# Nanobody design against a DUF7768 domain-containing protein

Target, a DUF7768 domain-containing protein: MPSDRGRDAVEPEEAPPAPLTAPGDLPAGGKSAEDILASIFSPVPEASPLEQLEQTLRHPKKLIYIAMSNRNFYWRMHVSKVVLDEGYVPINPFMLFDYYLLHTVPKQLVREAINNLLSRCDEVWVFGTMSLGVKVQVGIARRLKKPLRFYDIADLPEQVYRISEKLAQEEGRD

Starting nanobody, numbered sequentially rather than by an antibody scheme: DVQLQASGGGSVQAGGSLRLSCVASQNLDDDYYLGWYRQVPGSQRERVALIYDERIYYAGSVEGRFTISRDNAKNSIYLQMNNLKPEDSAVYYCRARKYRLYWGQGTQVTVSS

Predicted structure:
């Protein structure tokens, strides 16, 4: 399975699609974010809430700590989606400790919370280039013997490729 | 919106060289992923070379033969292609991505044996 990156190359766009300019650009009959959220928290007709909880407790999903450079902050939800699509729970510090908390809470408290989250996650997945901060988190993951995965995000929004640790360490060598 | 204008394609014999240019309509700072991609009809597009914040990546198939560079003063990126092979024949596209994705128009490279 150490396959190369070129397997799932994205089809070229002849021209970039026009950006969405207003909420009305969505397909007719599409659900609002509020409606989607309401449906997630409502009971499903096929199973009682207790049955759903028991099913979850019997088959717990892994918590995946997302390690990424702040330079890729814009893409934090796209990389978190990769984890969710794989069937795991994404734990992304850039989605938990956003603008307001970073400006109103002492930095050492945030750092301690982030390290605590990392220590409690089942795996650590690295997205993009390994900044100094990401390298430190990878070192912590190794000391805690947490499985690591590495992803190339250069082809976002179209594609995210899993890559080997060796290749991830060699990116940006020049 | 950023506009990308690619140029420099053409026909050469195997072993030859070409230099592709891609001019952006505005400044592209170091947070942009800037790259060259290529596609032959019926195949998926593949990444050839990439620059991101002084970091450079090349596909293994072009290792040692191609060089990507940028000139910030001219809002341009380049792909110097040396020792060209028939398998390098493709339409080449430049790509720039920060918050939005921009593609240049393709420029054809044809390498005859």
């Amino acid at each position: 399975m150490p396959s190369d990156r070129g397997r799932d190359a994205v089809e070229p766009e002849e021209a970039p699609p026009a950006p969405l300019t207003a909420p009305g650009d969505l397909p007719a009959g599409g659900k609002s974010a509020e409606d989607i959220l309401a449906s997630i928290f409502s009971p499903v007709p096929e199973a009682s809430p207790l049955e759903q909880l028991e099913q979850t407790l019997r088959h717990p999903k892994k918590l995946i700590y997302i390690a990424m450079s702040n330079r890729n902050f814009y893409w934090r939800m796209h990389v978190s989606k990769v984890v969710l699509d794989e069937g795991y729970v994404p734990i992304n510090p850039f989605m938990l400790f956003d603008y307001y908390l970073l400006h109103t809470v002492p930095k050492q408290l945030v750092r301690e919370a982030i390290n605590n989250l990392l220590s409690r996650c089942d795996e650590v997945w690295v997205f993009g280039t390994m900044s100094l901060g990401v390298k430190v988190q990878v070192g912590i993951a190794r000391r805690l013997k947490k499985p690591l995965r590495f992803y190339d995000i250069a082809d976002l929004p179209e594609q995210v490729y899993r890559i080997s640790e060796k290749l991830a360490q060699e990116e940006g060598r020049d | 919106d950023v506009q990308l204008q690619a140029s420099g394609g053409g026909s050469v014999q195997a072993g030859g060289s070409l230099r592709l240019s891609c001019v952006a309509s505005q400044n592209l700072d170091d947070d942009y992923y800037l790259g060259w991609y290529r596609q032959v009809p019926g195949s998926q597009r593949e990444r050839v070379a990439l620059i991101y914040d002084e970091r450079i990546y090349y596909a293994g198939s072009v290792e040692g033969r191609f060089t990507i560079s940028r000139d910030n003063a001219k809002n341009s990126i380049y792909l110097q292609m040396n020792n060209l092979k028939p398998e390098d024949s493709a339409v080449y596209y430049c790509r720039a991505r920060k918050y939005r994705l921009y593609w240049g128009q393709g420029t054809q490279v044809t390498v005859s044996s």

All structures and binding effects described here were computed, not measured.

## The three CDR loops

Round 1 made D31Y+Y52S+D53Y+Y99W in the binder, and the variant, modelled with the target, was seemingly a weaker binder than the start. The edits replaced two aspartates with tyrosines, shrank an aromatic in CDR2 and enlarged one in CDR3. Neither design had a reliable pose, so contacts could not explain the difference. The starting design remained the current lead.

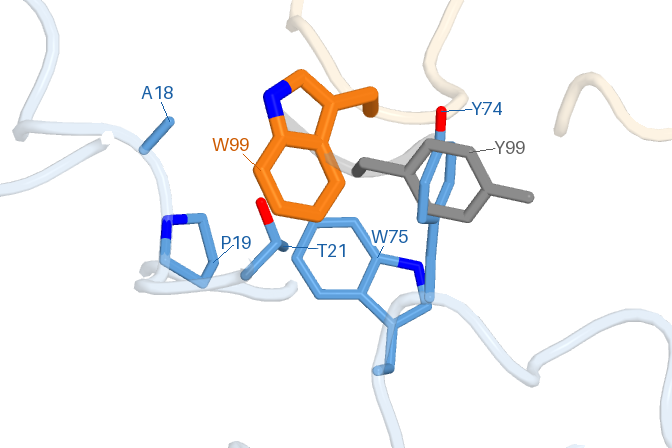
Binder edit Y99W near target A18, P19, T21, Y74 and W75, with the old side chain in gray, the new one in orange and target residues in blue. Here and below, any dashes link polar atoms that lie close in one sampled model; the text follows the consensus of the predictions, so the two can differ.

Round 2 tried D30L, a probable wash for predicted binding. The CDR1 aspartate had no assignable contacts, and the leucine only grazed target R71. Such a small nonpolar contact apparently added little, and the edit was not kept.

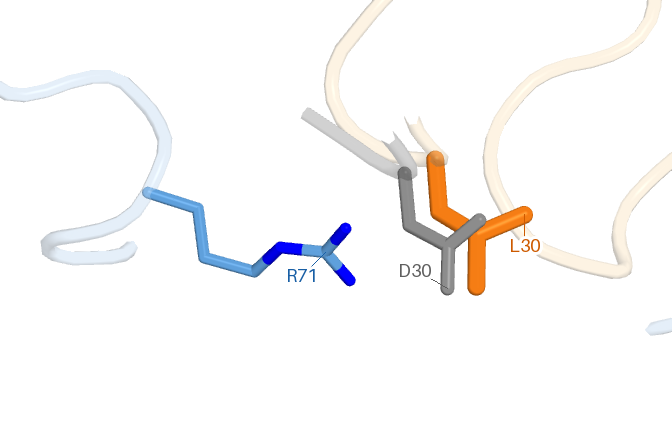
Binder edit D30L beside target R71.

Round 3 tried Y52R, which seemed to help predicted binding. With tyrosine at this CDR2 position, the binder had no settled placement. The arginine formed a salt bridge with target D174, hydrogen-bonded to target N72 and the backbone of target R71, and packed against R71. Its long, positive side chain can donate hydrogen bonds in several directions, which probably outweighed the like charge of R71 nearby. The Y52R design became the current lead.

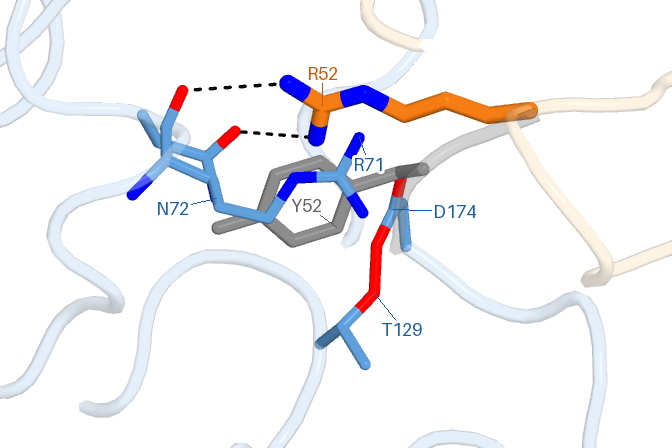
Binder edit Y52R among target R71, N72, T129 and D174.

## The CDR2 flank and the CDR3 arginines

In round 4, Y57L gave a predicted loss of affinity. Binder Y57 had packed against target R173, and with leucine the complex could no longer be placed reliably. A flat aromatic ring is a good partner for an arginine side chain, and the shorter, branched leucine was probably a poor substitute. Y57 stayed.

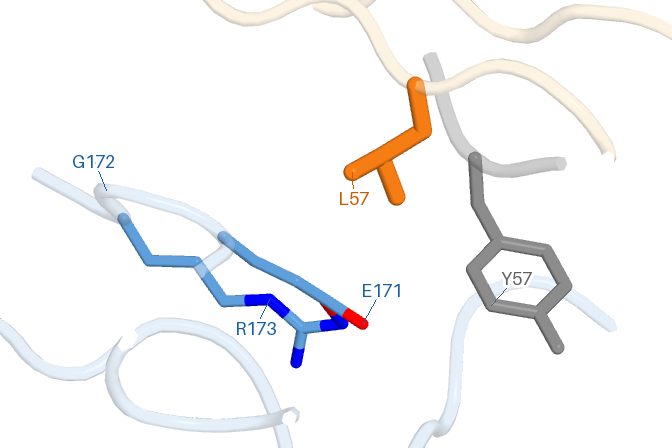
Binder edit Y57L near target E171, G172 and R173.

In round 5, R52K+R97V was expected to fall far short of the current lead in binding. Binder R52 had linked target R71, N72 and D174. Binder R97, in CDR3, had packed on target W75 and L156 while hydrogen-bonding to the backbone of I153, A154 and L156. Lysine keeps the charge of arginine but not its broad hydrogen-bonding head, and valine has neither reach nor side-chain donors. The variant had no dependable pose and was dropped, with either edit possibly responsible.

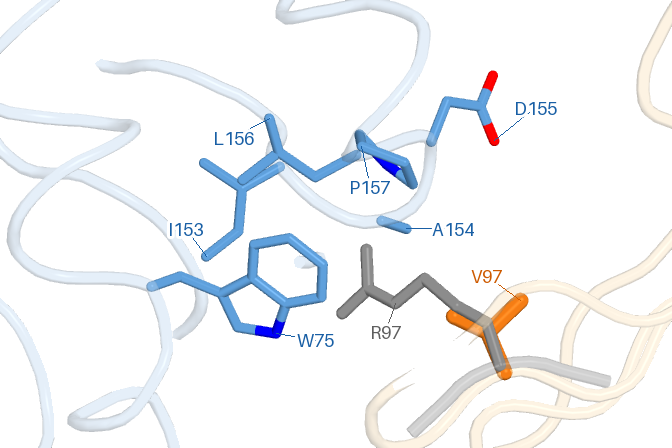
Binder edit R97V, laid onto the earlier design's pose, with target W75 and I153 to P157.

Given Y57R+R97K+Y99G+R100P in round 6, modelled binding was greatly diminished. In the current lead, binder Y57 rested on target R173 and binder R97 held the backbone around target A154. Binder Y99 lay against target Y74 and the E14 to P17 stretch, while binder R100 only brushed target E14. The variant lost two aromatic surfaces and changed the backbone freedom of CDR3, and no clear pose remained. The loss could not be assigned to one edit, and none was carried forward from this round.

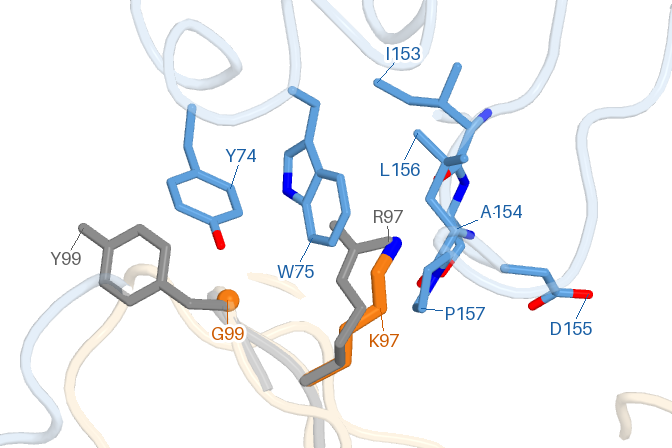
Binder edits R97K and Y99G, laid onto the earlier design's pose, with target Y74, W75 and I153 to P157.

Round 7 combined L50F+R52M+R55Q+R95W, and the variant was seemingly a far weaker binder in the modelled complex. Binder L50 had made only glancing contact with target A154, but the arginines had done more. Besides the R52 network, binder R55 had hydrogen-bonded to target T129 and packed on T129 and G172. Binder R95 had hydrogen-bonded to the backbone of target A154 and L156, packed on D155 and formed a salt bridge with E158. Removing three positive charges from a face that met acidic residues plausibly explained why the pose became uncertain. The current lead stood.

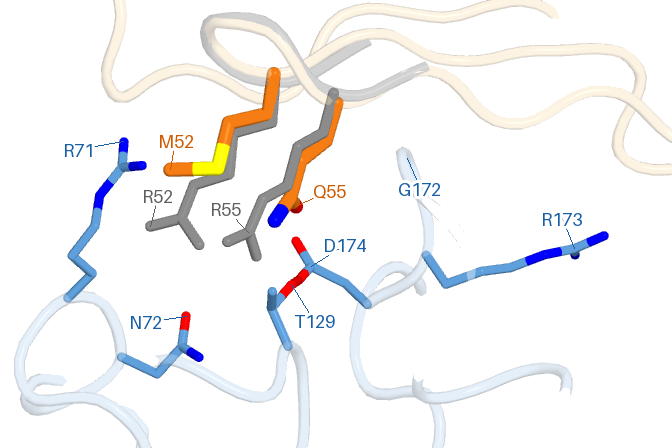
Binder edits R55Q and R52M, laid onto the earlier design's pose, with target R71, N72, T129 and G172 to D174.

## The interface rim and the base of CDR3

Round 8 tried Y32D+Y99F, which the predictions put down as a probable wash. Binder Y32 had hydrogen-bonded to target E14, whereas the aspartate made no lasting contact. Binder F99 kept the packing on target Y74 but not on E14 to P17. As the pose shifted, binder R95 traded its salt bridge with target E158 for one with D155, and binder R95 and R97 both lost their hydrogen bonds to the target L156 backbone. The even result suggested that contacts with the target's N-terminal stretch were dispensable. The edits were not kept.

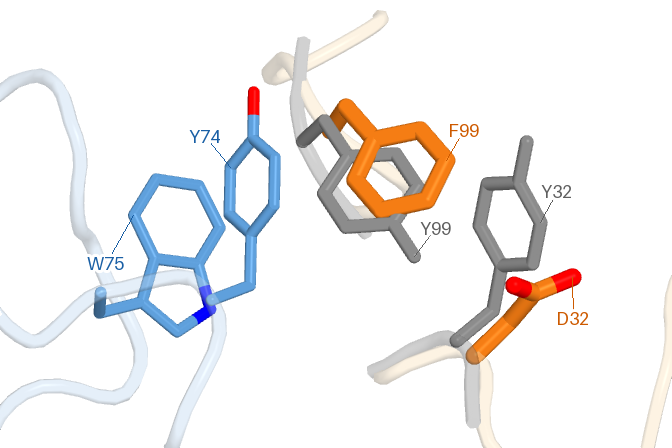
Binder edits Y99F and Y32D, with the old binder laid onto the new pose, near target Y74 and W75.

Round 9 tried Y57R+R100P, which seemed to hurt predicted binding. The first edit replaced the ring lying on target R173 with a like charge, and the second removed an arginine that had scarcely reached target E14. The variant lacked a trustworthy pose and was set aside. Together with Y57L, this suggested that the tyrosine mattered, although the proline's share could not be separated.

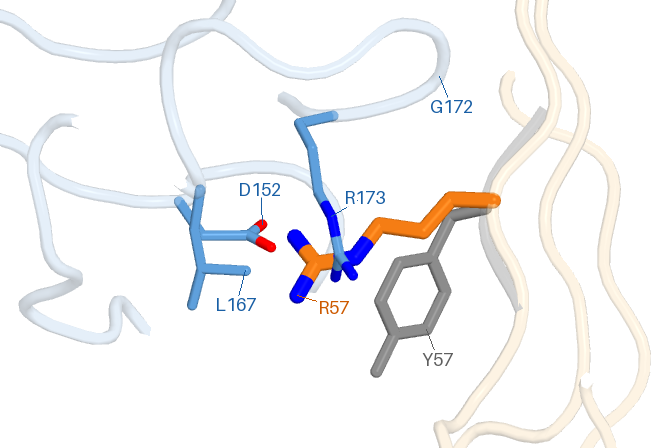
Binder edit Y57R, laid onto the earlier design's pose, with target D152, L167, G172 and R173.

In round 10, R95N gave a large predicted loss of affinity. Binder R95 had spanned the backbone of target A154 and L156 and the carboxylate of target E158. Asparagine can donate hydrogen bonds, but it is neutral and much shorter, and with it no convincing pose was found. This single edit isolated R95 as important, probably for both reach and charge, and the arginine stayed.

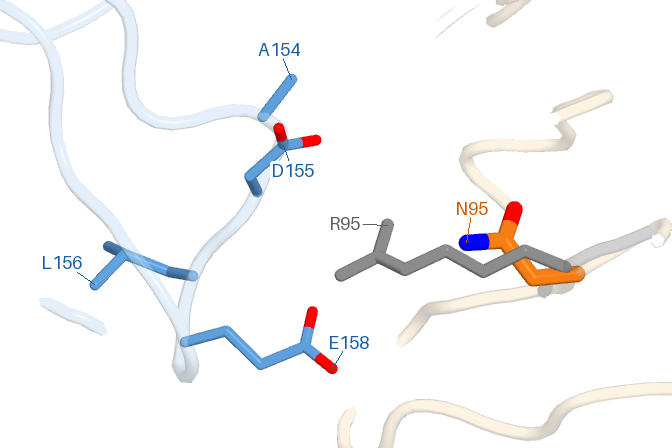
Binder edit R95N, laid onto the earlier design's pose, with target A154, D155, L156 and E158.

In round 11, D30S+R55T was expected to bind less well than the current lead. Binder D30 had hydrogen-bonded to target R71 through its own backbone, which serine could in principle also do. Threonine, however, probably could not match the reach of binder R55 toward target T129 and G172. The variant's placement was uncertain, leaving that explanation tentative, and neither edit was kept.

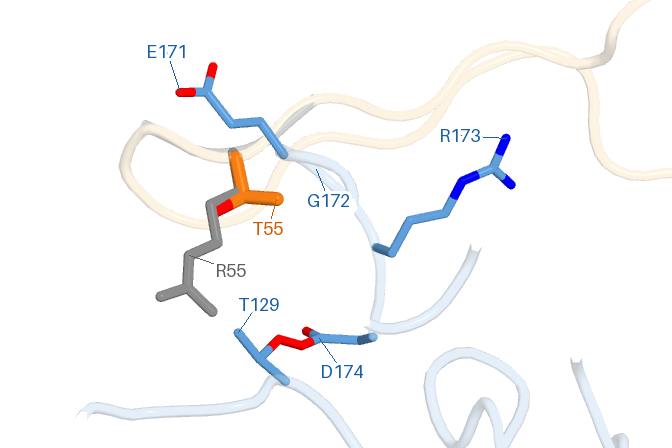
Binder edit R55T, laid onto the earlier design's pose, with target T129 and E171 to D174.

Given R95A+Y99V in round 12, modelled binding was much diminished. Alanine could supply neither the salt bridge from binder R95 to target E158 nor its hydrogen bonds to the target backbone. Valine removed the ring that had lain against target Y74. No reliable pose remained, and the variant was dropped. Since replacing R95 alone had already been very costly, this round said little about valine itself.

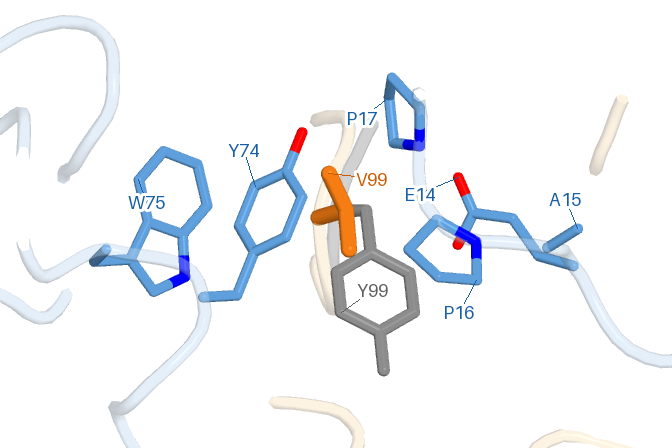
Binder edit Y99V, laid onto the earlier design's pose, with target E14 to P17, Y74 and W75.

## CDR1 position 33 and the CDR2 and CDR3 turns

Round 13 made Y33Q+R100M, and the modelled variant was seemingly a far stronger binder. Binder Y33 had packed on target A154 and D174 and hydrogen-bonded to D174, whereas the slimmer glutamine hydrogen-bonded to the A154 backbone. Binder M100 made no persistent contact, giving up the faint touch of R100 on target E14. The pose shifted, and binder Y57 gained packing on target G172. Packing was lost between binder R55 and target G172, binder R97 and target L156, and binder Y99 and target A15. Glutamine may have let the binder sit better against the target backbone, but neither edit was tested alone. Both entered the current lead.

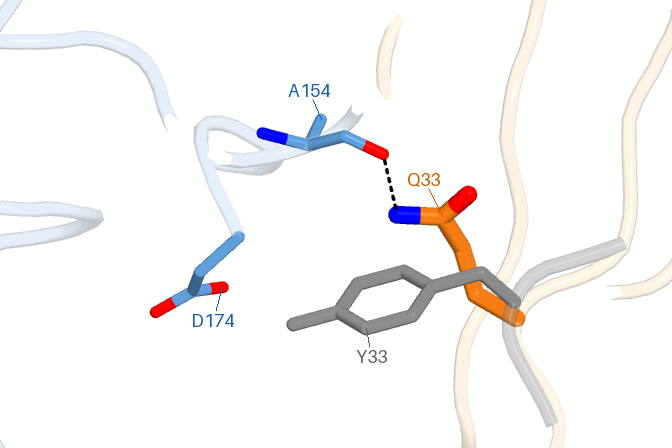
Binder edit Y33Q, with the old binder laid onto the new pose, beside target A154 and D174.

Round 14 tried Q33R+Y99V, a probable large impairment of predicted binding. Binder Q33 had bonded to the target A154 backbone, and binder Y99 had packed on target Y74. Arginine may have crowded a spot already served by binder R95 and R97, while valine again removed the aromatic ring. The pose was no longer well defined, the two effects could not be separated, and the current lead was unchanged.

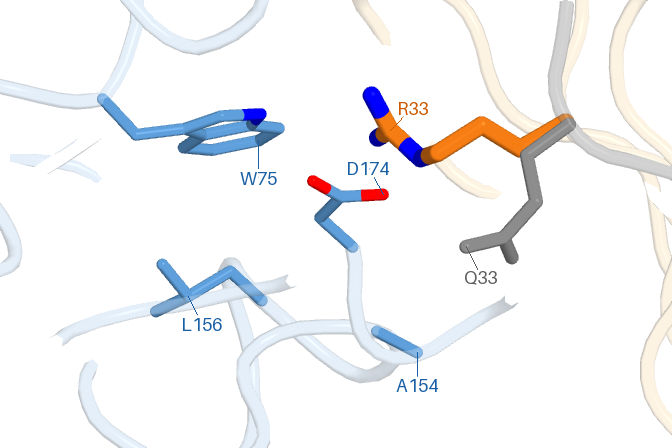
Binder edit Q33R, laid onto the earlier design's pose, with target W75, A154, L156 and D174.

Round 15 combined I56T+R97K+M100P+L101P, which seemed to help predicted binding. Binder T56 grazed target E171, as the isoleucine had. Binder K97 kept the packing on target W75 and the hydrogen bonds to the A154 and L156 backbone, losing the one to I153. Binder P100, like the methionine, made no steady contact, and binder P101 packed on target P157 but no longer on E158. The pose shifted, yet these contacts did not explain the gain. Adjacent prolines may have stiffened CDR3 in a useful shape. K97 and P100 had both appeared in poorer variants, so those losses may have come from accompanying edits or a different background. All four edits joined the current lead.

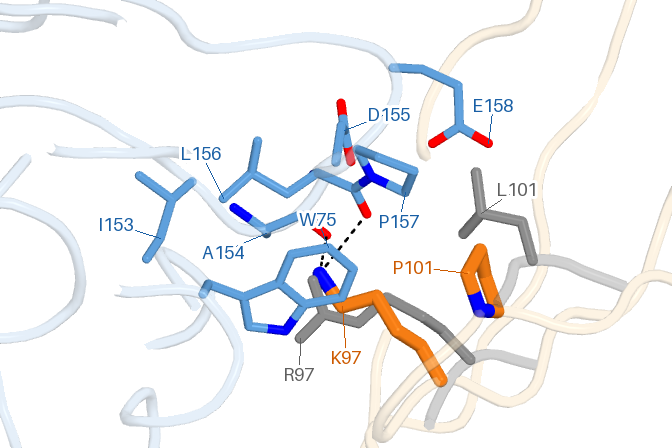
Binder edits R97K and L101P with target W75 and I153 to E158.

In round 16, E54G gave a large predicted loss of affinity. Neither glutamate nor glycine at this CDR2 position kept contact with the target, but the pose moved. Binder R47 lost its hydrogen bond to the target G172 backbone, and binder R52 lost its bond to the target R71 backbone. New packing of binder R95 on target D155 and binder W103 on target E158 apparently did not compensate. Glycine may have loosened the turn that positions R52. The edit was not kept.

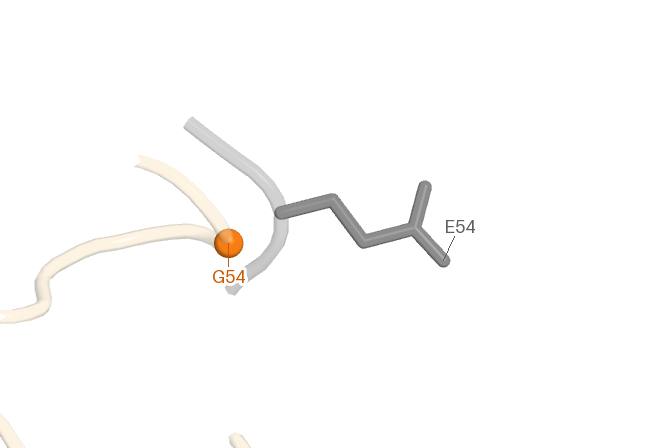
Binder edit E54G, with no target residue close enough to be drawn.

## What the target wants from a binder

The best design came from round 15 and differed from the start by Y33Q+Y52R+I56T+R97K+R100P+L101P. It was predicted to bind far better than the start, with moderate confidence in its interface.

Final nanobody: DVQLQASGGGSVQAGGSLRLSCVASQNLDDDYQLGWYRQVPGSQRERVALIRDERTYYAGSVEGRFTISRDNAKNSIYLQMNNLKPEDSAVYYCRAKKYPPYWGQGTQVTVSS

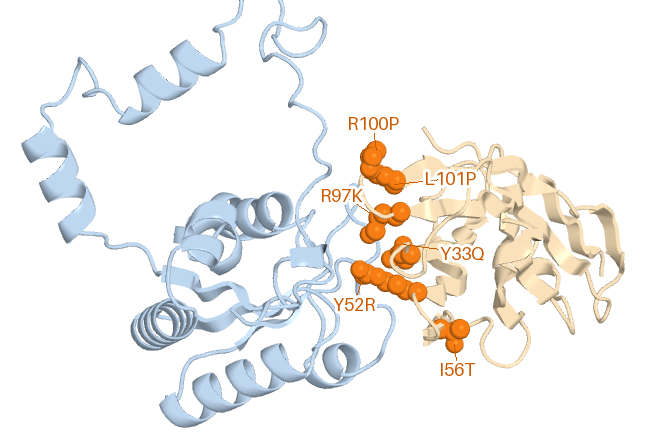
The whole final complex, with the target in pale blue, the binder in pale orange and the side chains that differ from the start as orange spheres.

The predictions favored long, positive side chains facing the target's acidic loops and exposed backbone. Single edits supported two most directly: binder R52, linking target R71, N72 and D174, and binder R95, linking target E158 with the A154 and L156 backbone. In the final model, binder R55 also formed a salt bridge with target E171. The binder's framework took part too, with R47 pairing with target D152 and D155 despite the nearby R173, and Y37 hydrogen-bonding to target D155.

Position 97 of the binder accommodated lysine or arginine, packing on target W75 and bonding to the backbone beside it. The favored designs had a neutral glutamine at 33, which finally reached the backbone of target A154 and D174. They also kept Y57 near target G172, an aromatic at 99 against target Y74 and, in the best design, P101 against target P157. Binder position 100 needed no target contact.

The predictions argued against short or uncharged replacements for R52 and R95, against losing the ring at 57 and against glycine at 54, even though that residue made no steady contact. On the weaker evidence of combined edits, they also disfavored arginine at 33, shortening R55, valine at 97 and small nonaromatic residues at 99.